# Changing an antibody Fv against a Microbacterium DUF3562 protein

The target is a DUF3562 domain-containing protein from Microbacterium.

Target sequence: MTREIPDEDVVFAEIADRLRERYPQASPDDIRTAVDSARQHFGGAKVRDFVPVLVEREARAFLDRSR

Starting Fv, with each chain numbered sequentially: VH: QVQLPESGPRLVKPSETLSLTCSVSGESINANDAGWTWIRQHPGKGLEWIGNIYQGNITIYSPSLKTRLTISIDTSKNQFYLRLNSATAADTAVYYCARERLISNPSGYKTLVIDVWGQGTTVTVSS VL: DIVMTQSPLSLPVTPGEPASISCRSSQSLWASKGNNELDWYLQKPGQSPQLLIYLASNRFSGVPDRFSGSGSGTYFTLKISRVEAEDVGVYYCMQADGTTLTFGQGTKVEIK

The two are predicted to dock like this:
Amino acid sequence: MTREIPDEDVVFAEIADRLRERYPQASPDDIRTAVDSARQHFGGAKVRDFVPVLVEREARAFLDRSR
Amino acid sequence: QVQLPESGPRLVKPSETLSLTCSVSGESINANDAGWTWIRQHPGKGLEWIGNIYQGNITIYSPSLKTRLTISIDTSKNQFYLRLNSATAADTAVYYCARERLISNPSGYKTLVIDVWGQGTTVTVSS
Amino acid sequence: DIVMTQSPLSLPVTPGEPASISCRSSQSLWASKGNNELDWYLQKPGQSPQLLIYLASNRFSGVPDRFSGSGSGTYFTLKISRVEAEDVGVYYCMQADGTTLTFGQGTKVEIK
Repeated sequence: MTREIPDEDVVFAEIADRLRERYPQASPDDIRTAVDSARQHFGGAKVRDFVPVLVEREARAFLDRSR
Repeated sequence: QVQLPESGPRLVKPSETLSLTCSVSGESINANDAGWTWIRQHPGKGLEWIGNIYQGNITIYSPSLKTRLTISIDTSKNQFYLRLNSATAADTAVYYCARERLISNPSGYKTLVIDVWGQGTTVTVSS
Repeated sequence: DIVMTQSPLSLPVTPGEPASISCRSSQSLWASKGNNELDWYLQKPGQSPQLLIYLASNRFSGVPDRFSGSGSGTYFTLKISRVEAEDVGVYYCMQADGTTLTFGQGTKVEIK
């Protein structure tokens, strides 16, 4: 394995996978919407290592409300 | 060693703004893997989270305080601030600033934890 | 809001005894297998809080191995295998599953 830093798209794909596991009744569209809206809230910049953690937390909150 | 001294007036009159400063030393407030946190503790009571700020002016506030609360950052001074408008006696507490930092467990899952706390400063809201 | 409920609220102990503190959340803190967004803090008398355990079961750097955390979903436990005098203080669980952070009420551990 020669990859030093994961691509941002890989990180958010991993988040989506975890959300599908936790929210098995959520549609693929609901998962995508939760992740995309949270990414938009925390900006499009790729500079901050904390952003994926915040996105995942907000996506969980979003999915909890839509149930 | 990261240190987070809190400073500001210790007595605040009702209806005025409670204002505190956290001075960050030993690390840049711009760190890519950190956030900055305010927490308070009322007399004889437990801990209450107030809010977080991250570089890029990203803020997350406690819902119960959100309408009165502003947290801000000044990267040139390596400081972040708490302003709580319309103070009442219910705002009397010890106020802590703290660092939230990115951490991984052995399996590679990443989260943010509050790993460094200031010493705390007591603010009394009284006539 | 995620409500965090600790039990007991007061825990008198004799040095050398084990201690166990529980924390329940009003909703699941499960992020993925083996990963729950639940942290434990200790506030010793006259001191600021300090992190003990993160992600339910991982000891933070410098924390003695007599402290251990376990649990998943909505129920979590902090154990001290042999309480020492320096372990007195108030223990708090905290959830970081949602966008907001919530502490439990605290459990006061004291020498009886």

All structures and binding effects described here are computed predictions, not measurements.

## Round 1: Heavy-chain Y109→N

Heavy-chain Y109, in CDR-H3, rests against target R18. With Y109→N, predicted engagement with the target intensifies, and this variant becomes the parent sequence for the next change.

N109 makes no lasting target contact. Elsewhere, heavy-chain Q55 shifts from target R48 to K46 and V47, while heavy-chain N32 loses its backbone hydrogen bonds to target D49 and F50. Removing the ring may let the loops settle differently.

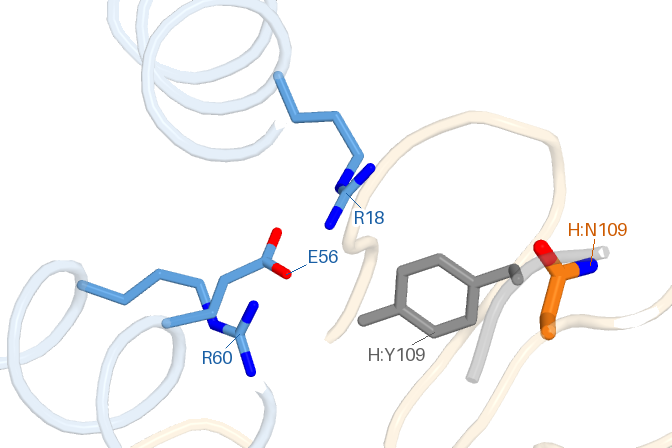
Heavy-chain Y109→N near target R18, E56 and R60, with the old side chain gray, the new one orange and target residues blue. In every panel, a dashed line is a polar contact in that particular model; the discussion ignores those that don't recur across predictions.

## Round 2: Heavy-chain L102→I and K110→R

In CDR-H3, heavy-chain L102 lies against target D49, and heavy-chain K110 grazes target V53. The double change is predicted to leave affinity about the same, so the parent sequence stays.

I102 adds target F50 to its contacts, while R110 only brushes target D49 and V53. Both preserve their side chain's chemical character, which probably explains the tolerance.

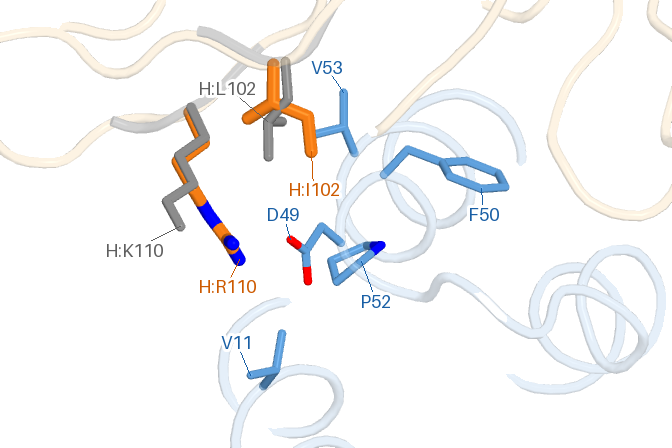
Heavy-chain L102→I and K110→R near target D49, F50 and V53.

## Round 3: Heavy-chain E100→W and light-chain E37→N

Both glutamates form salt bridges with target R57, and light-chain E37 also pairs with target R60. Our model suggests that replacing them severely hinders recognition, and the changes are dropped.

W100 scarcely reaches target R57, N37 scarcely reaches target R60, and light-chain D97 loses its bridge to target R22. Depriving these arginines of acidic partners is the likely cost, though the two changes cannot be weighed separately.

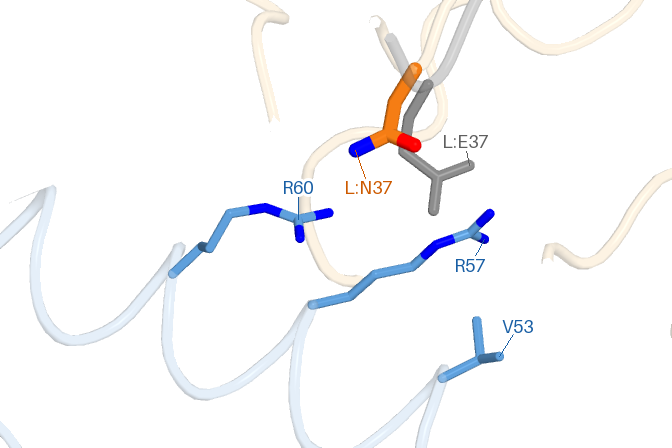
Light-chain E37→N beside target V53, R57 and R60.

## Round 4: Heavy-chain T111→D and light-chain A96→N

Heavy-chain T111 hydrogen-bonds to target R57, as does the backbone of light-chain A96 in CDR-L3. The prediction classes this pair as affinity-reducing, and it is set aside.

D111 gains a salt bridge to target R57, while N96 touches that arginine without the backbone bond. Contacts around heavy-chain Q55 also rearrange. An added charge may not make up for disturbing well-placed hydrogen bonds.

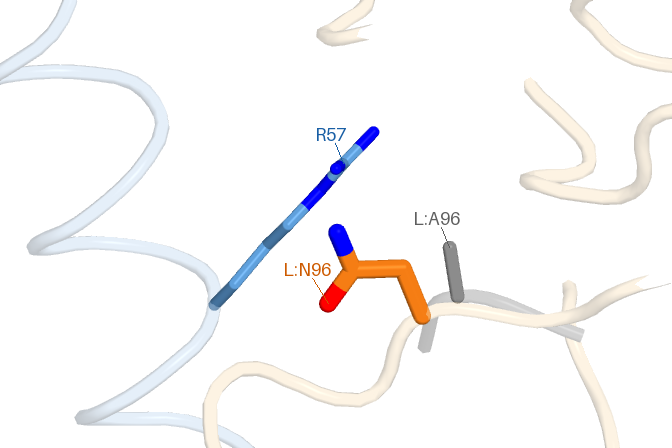
Light-chain A96→N beside target R57.

## Round 5: Heavy-chain L112→K and light-chain L101→F

Heavy-chain L112 nestles against target F50, V53 and L54, and its backbone bonds to target R57, which light-chain L101 only skims. The sequence containing both changes is predicted to bind far more loosely and is not kept.

The variant cannot be placed reliably on the target, so its contacts are unknown. Putting a charged lysine against a hydrophobic patch is a plausible cause, but the larger phenylalanine could contribute.

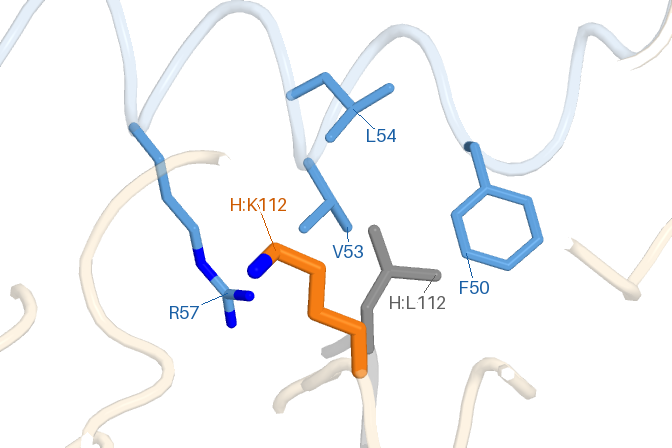
Heavy-chain L112→K with target F50, V53, L54 and R57.

## Round 6: Heavy-chain E100→D and L102→Y

Heavy-chain E100 pairs with target R57, and heavy-chain L102 meets target D49. The modeled complex suggests that these changes loosen binding, so the parent sequence stands.

D100 keeps the charge but, one carbon shorter, has no stable target contact. Y102 spreads across target D49, F50 and V53, and heavy-chain Q55 loses its bond to target K46. Either the shorter reach or the added bulk could be responsible.

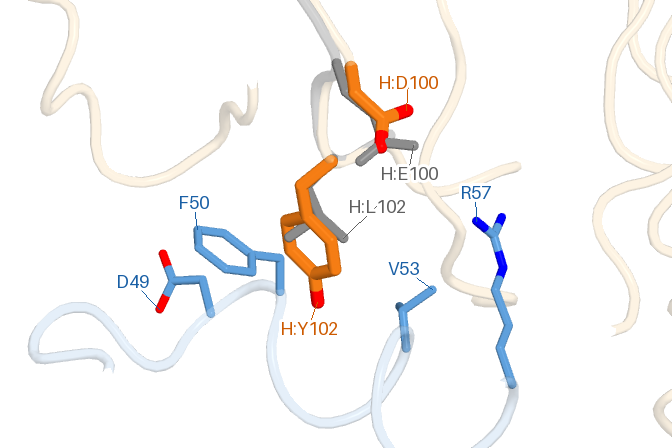
Heavy-chain L102→Y and E100→D with target D49, F50, V53 and R57.

## Round 7: Heavy-chain L102→F and K110→L

Heavy-chain L102 contacts target D49, while heavy-chain K110 sits at the edge of target V53. This variant's predicted engagement fades sharply, and it is discarded.

F102 touches target D49 and V53, L110 remains peripheral, and heavy-chain I58 leaves target H41. These small differences do not explain so large a loss. Both variants with a ring at heavy-chain 102 fare poorly, although neither tests it alone.

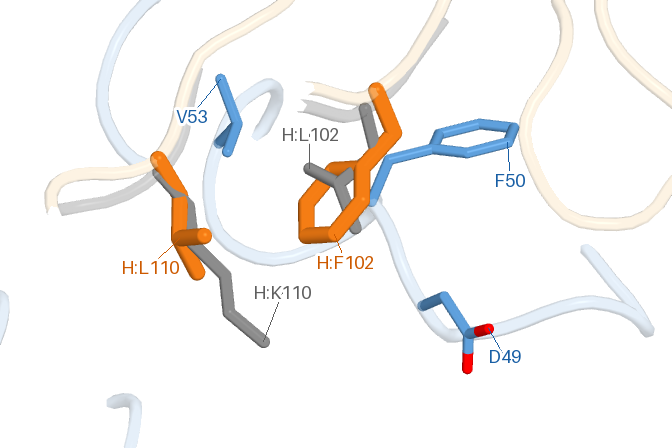
Heavy-chain L102→F and K110→L near target D49, F50 and V53.

## Round 8: Light-chain D97→F

Light-chain D97 forms salt bridges with target R22 and R60, leans on R60 and bonds to it through the backbone. It also sits near the like charge of target D64. D97→F is predicted to leave affinity roughly intact, and the parent sequence is unchanged.

F97 lies against both arginines and keeps the backbone bond. Ring packing and relief from repulsion may offset the lost bridges.

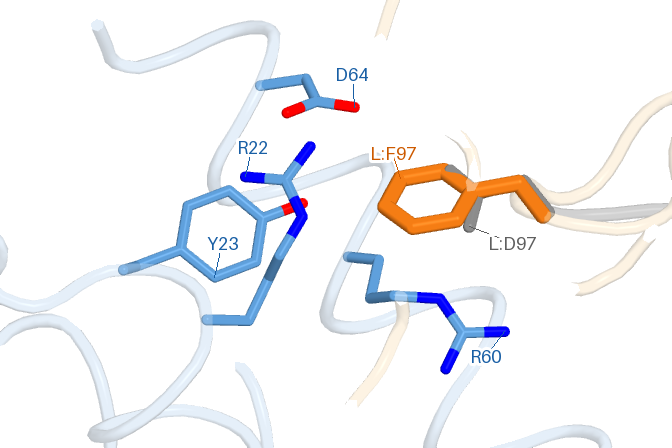
Light-chain D97→F among target R22, Y23, R60 and D64.

## Round 9: Light-chain A96→W

Light-chain A96 holds target R57 through a backbone hydrogen bond. Our model suggests that A96→W hinders recognition, so alanine stays.

W96 presses against target L54 and R57, but the backbone bond disappears. Heavy-chain L112 also loses its bond to target R57 and its contact with F50, and light-chain Q27 loses its bond to target D64. The large ring appears to displace existing interactions.

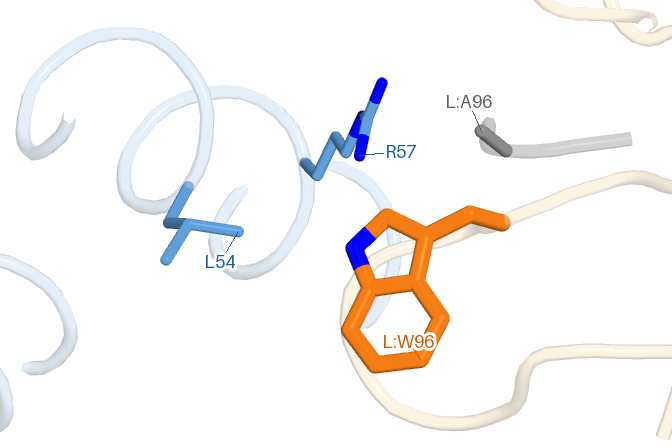
Light-chain A96→W beside target L54 and R57.

## Round 10: Light-chain W30→F and G98→H

Light-chain W30, in CDR-L1, covers target E21 and R22 and makes a backbone bond to R22. Light-chain G98 hardly reaches target R57 and A61. The computed classification is affinity-enhancing, and both changes enter the parent sequence.

F30 keeps the interactions with target R22 but gives up E21. H98 fits against target R60, A61 and D64 and hydrogen-bonds to D64, while light-chain T99 gains contact with target R57. Filling the space beside glycine plausibly helps, though neither change is tested alone.

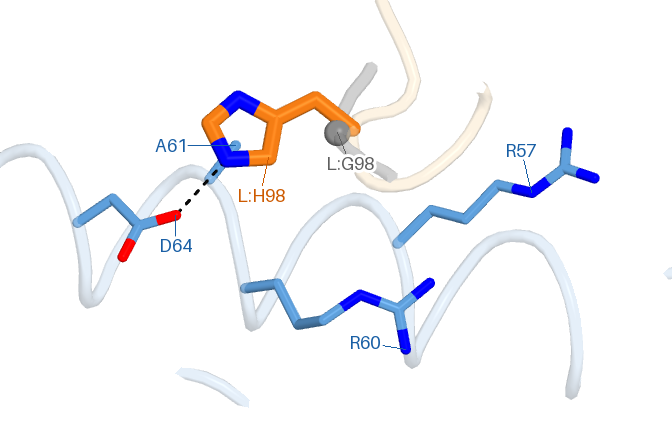
Light-chain G98→H with target R57, R60, A61 and D64.

## Round 11: Heavy-chain I58→S and I60→V

Both CDR-H2 isoleucines touch target F42, and heavy-chain I58 also meets target G44 and A45. The changed sequence is expected to bind about as tightly as before and is not adopted.

Both smaller residues still reach target F42, and S58 hydrogen-bonds to the backbone of target H41. That bond, plus new packing by heavy-chain Y54 and L102, may compensate for the lost hydrophobic surface.

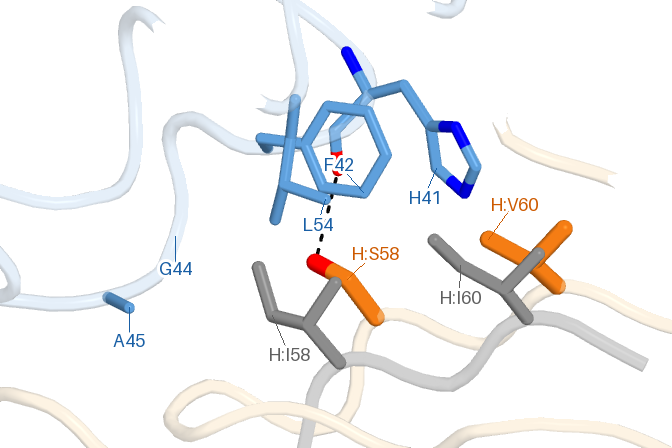
Heavy-chain I58→S and I60→V near target H41, F42, G44 and A45.

## Round 12: Heavy-chain I60→E and light-chain A96→P

Heavy-chain I60 rests on target F42, and the light-chain A96 backbone bonds to target R57. The modeled complex suggests much looser binding than with the parent sequence, so neither change is kept.

E60 gives up its packing and brings a negative charge near target E58. P96 retains the backbone bond, yet target R57 loses its links to heavy-chain T111 and light-chain E37. Repulsion and a disturbed arginine site may both contribute.

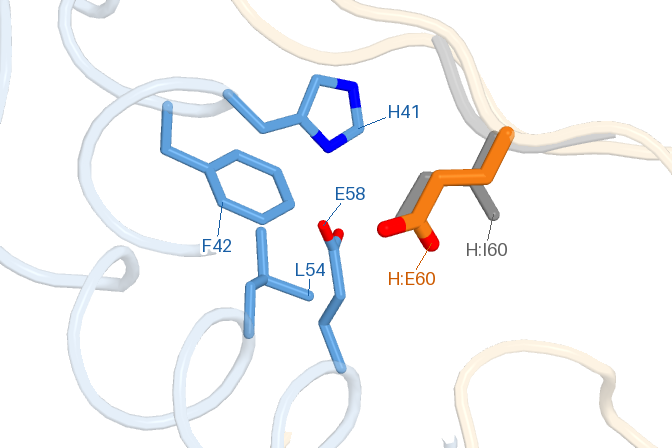
Heavy-chain I60→E near target H41, F42, L54 and E58.

## Round 13: Light-chain S28→D and D97→E

The light-chain S28 backbone bonds to target R22, while light-chain D97 bridges target R22 and R60 close to D64. Predicted engagement remains about steady, and the parent sequence stays.

D28 keeps the backbone bond, which needs no particular side chain. E97 keeps both bridges and avoids target D64, but light-chain K33 now approaches the like-charged target R18. The attractive contacts are essentially preserved, which may explain the even result.

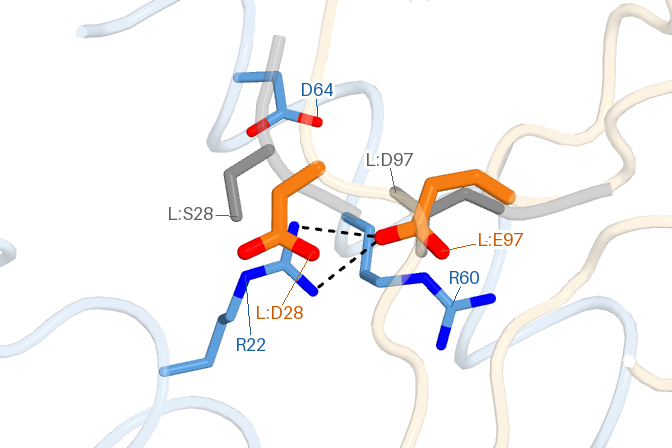
Light-chain D97→E and S28→D with target R22, R60 and D64.

## Round 14: Light-chain S32→E and D97→S

Light-chain S32 lightly brushes target R18 and E21, and light-chain D97 pairs with target R22 and R60. The changes are predicted to have little effect on affinity and are not carried forward.

E32 gains a salt bridge to target R18. S97 loses both bridges but hydrogen-bonds to target R60, keeps its backbone bond and removes the charge near target D64. Gains and losses may roughly cancel.

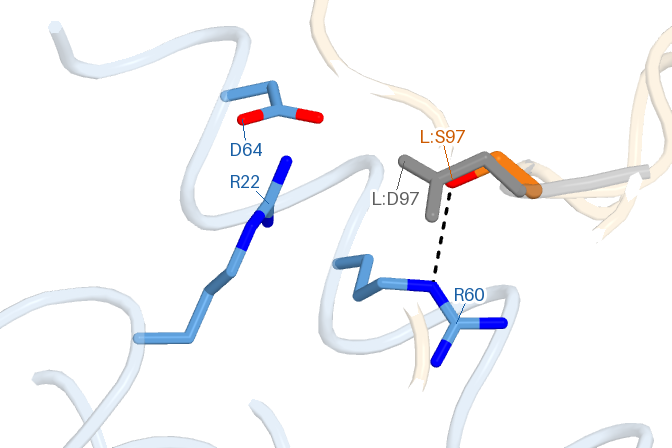
Light-chain D97→S beside target R22, R60 and D64.

## Round 15: Heavy-chain T59→P and T111→G

Heavy-chain T59 grazes target H41, and heavy-chain T111 hydrogen-bonds to target R57. Our model suggests that this pair hinders recognition, so both threonines remain.

P59 has no persistent target contact, and G111 only skims target V53. Added contacts from heavy-chain I58 and light-chain E37 evidently fall short. Losing the threonine's bond is a likely cost, though proline and glycine can also alter loop shape and flexibility.

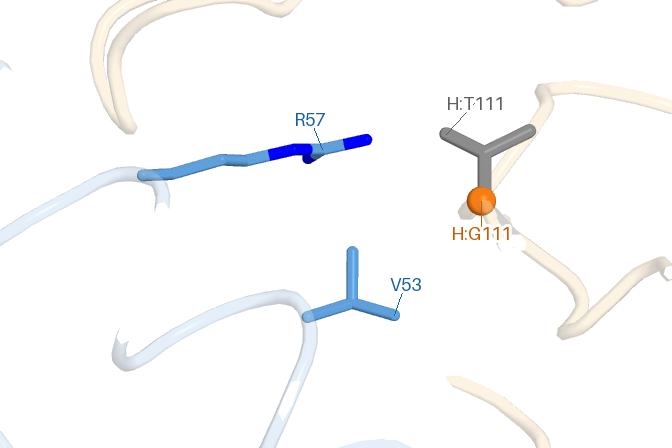
Heavy-chain T111→G near target V53 and R57.

## Round 16: Heavy-chain Q55→P and light-chain D97→F

Heavy-chain Q55 touches target V47 and bonds to its backbone, while light-chain D97 bridges target R22 and R60. The prediction classes this pair as affinity-enhancing, and both join the parent sequence.

P55 sits against target K46 and V47, with a backbone-to-backbone bond to K46. F97 retains packing and a backbone bond with target R60. Heavy-chain Y54, heavy-chain L102 and light-chain T99 gain contacts with target V47, F50 and L54, respectively, although heavy-chain E100 loses its salt bridge.

Proline may hold CDR-H2 in a shape that suits the target loop. D97→F alone is neutral in round 8, but on a different parent sequence, so the credit remains uncertain.

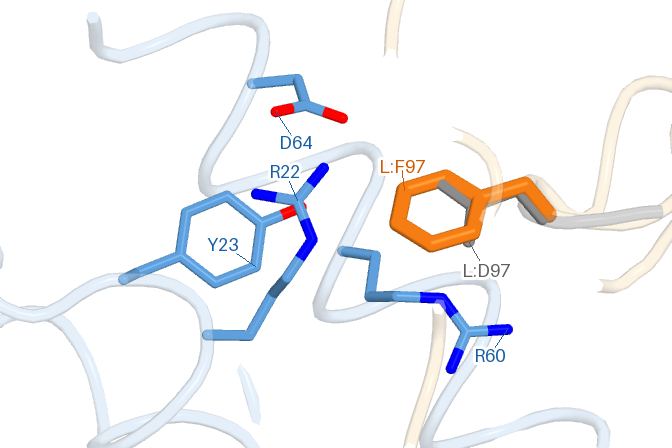
Light-chain D97→F with target R22, Y23, R60 and D64.

## Round 17: Heavy-chain R101→L

Heavy-chain R101 makes only glancing contact with target F50. The sequence containing R101→L is predicted to bind with much the same tightness, and the parent sequence is retained.

L101 has no consistent target contact. Heavy-chain E100 regains its bridge to target R57, while heavy-chain Y54 loses target V47. The changed position seems to contribute little directly.

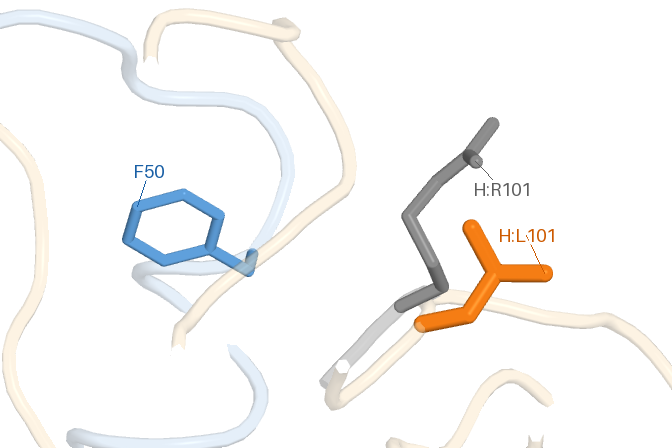
Heavy-chain R101→L near target F50.

## The resulting design and what the target wants

The best design comes from round 16 and is predicted to bind far better than the starting Fv. It carries heavy-chain Q55→P and Y109→N with light-chain W30→F, D97→F and G98→H.

Final sequence: VH: QVQLPESGPRLVKPSETLSLTCSVSGESINANDAGWTWIRQHPGKGLEWIGNIYPGNITIYSPSLKTRLTISIDTSKNQFYLRLNSATAADTAVYYCARERLISNPSGNKTLVIDVWGQGTTVTVSS VL: DIVMTQSPLSLPVTPGEPASISCRSSQSLFASKGNNELDWYLQKPGQSPQLLIYLASNRFSGVPDRFSGSGSGTYFTLKISRVEAEDVGVYYCMQAFHTTLTFGQGTKVEIK

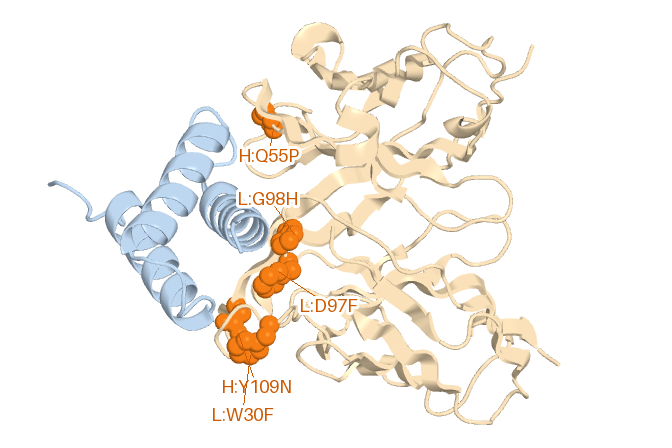
The whole final complex, with the target pale blue, the binder pale orange and side chains that differ from the start as orange spheres.

The predictions favor a closely fitted polar site around target R57: an acid at light-chain E37, a hydroxyl at heavy-chain T111, and backbone bonds from heavy-chain L112 and a small light-chain A96. Glutamate also seems worth keeping at heavy-chain 100, although the best design lacks its bridge.

Next to this site, they favor hydrophobic cover for target F50, V53 and L54, shared among heavy-chain L112, Y54 and an aliphatic residue at 102. Heavy-chain I58 and I60 cover target F42 and tolerate some trimming. In their respective pairs, proline at heavy-chain 55 suits target K46 and V47, and histidine at light-chain 98 suits target R60, A61 and D64. Asparagine is preferred to tyrosine at heavy-chain 109. Light-chain 97 accepts acidic, small polar or aromatic side chains, all of which keep the backbone bond to target R60.

The predictions disfavor bulk at light-chain 96. With the caution that paired changes require, they also disfavor stripping polar partners from target R57, placing rings at heavy-chain 102, and introducing lysine at heavy-chain 112 or glutamate at heavy-chain 60.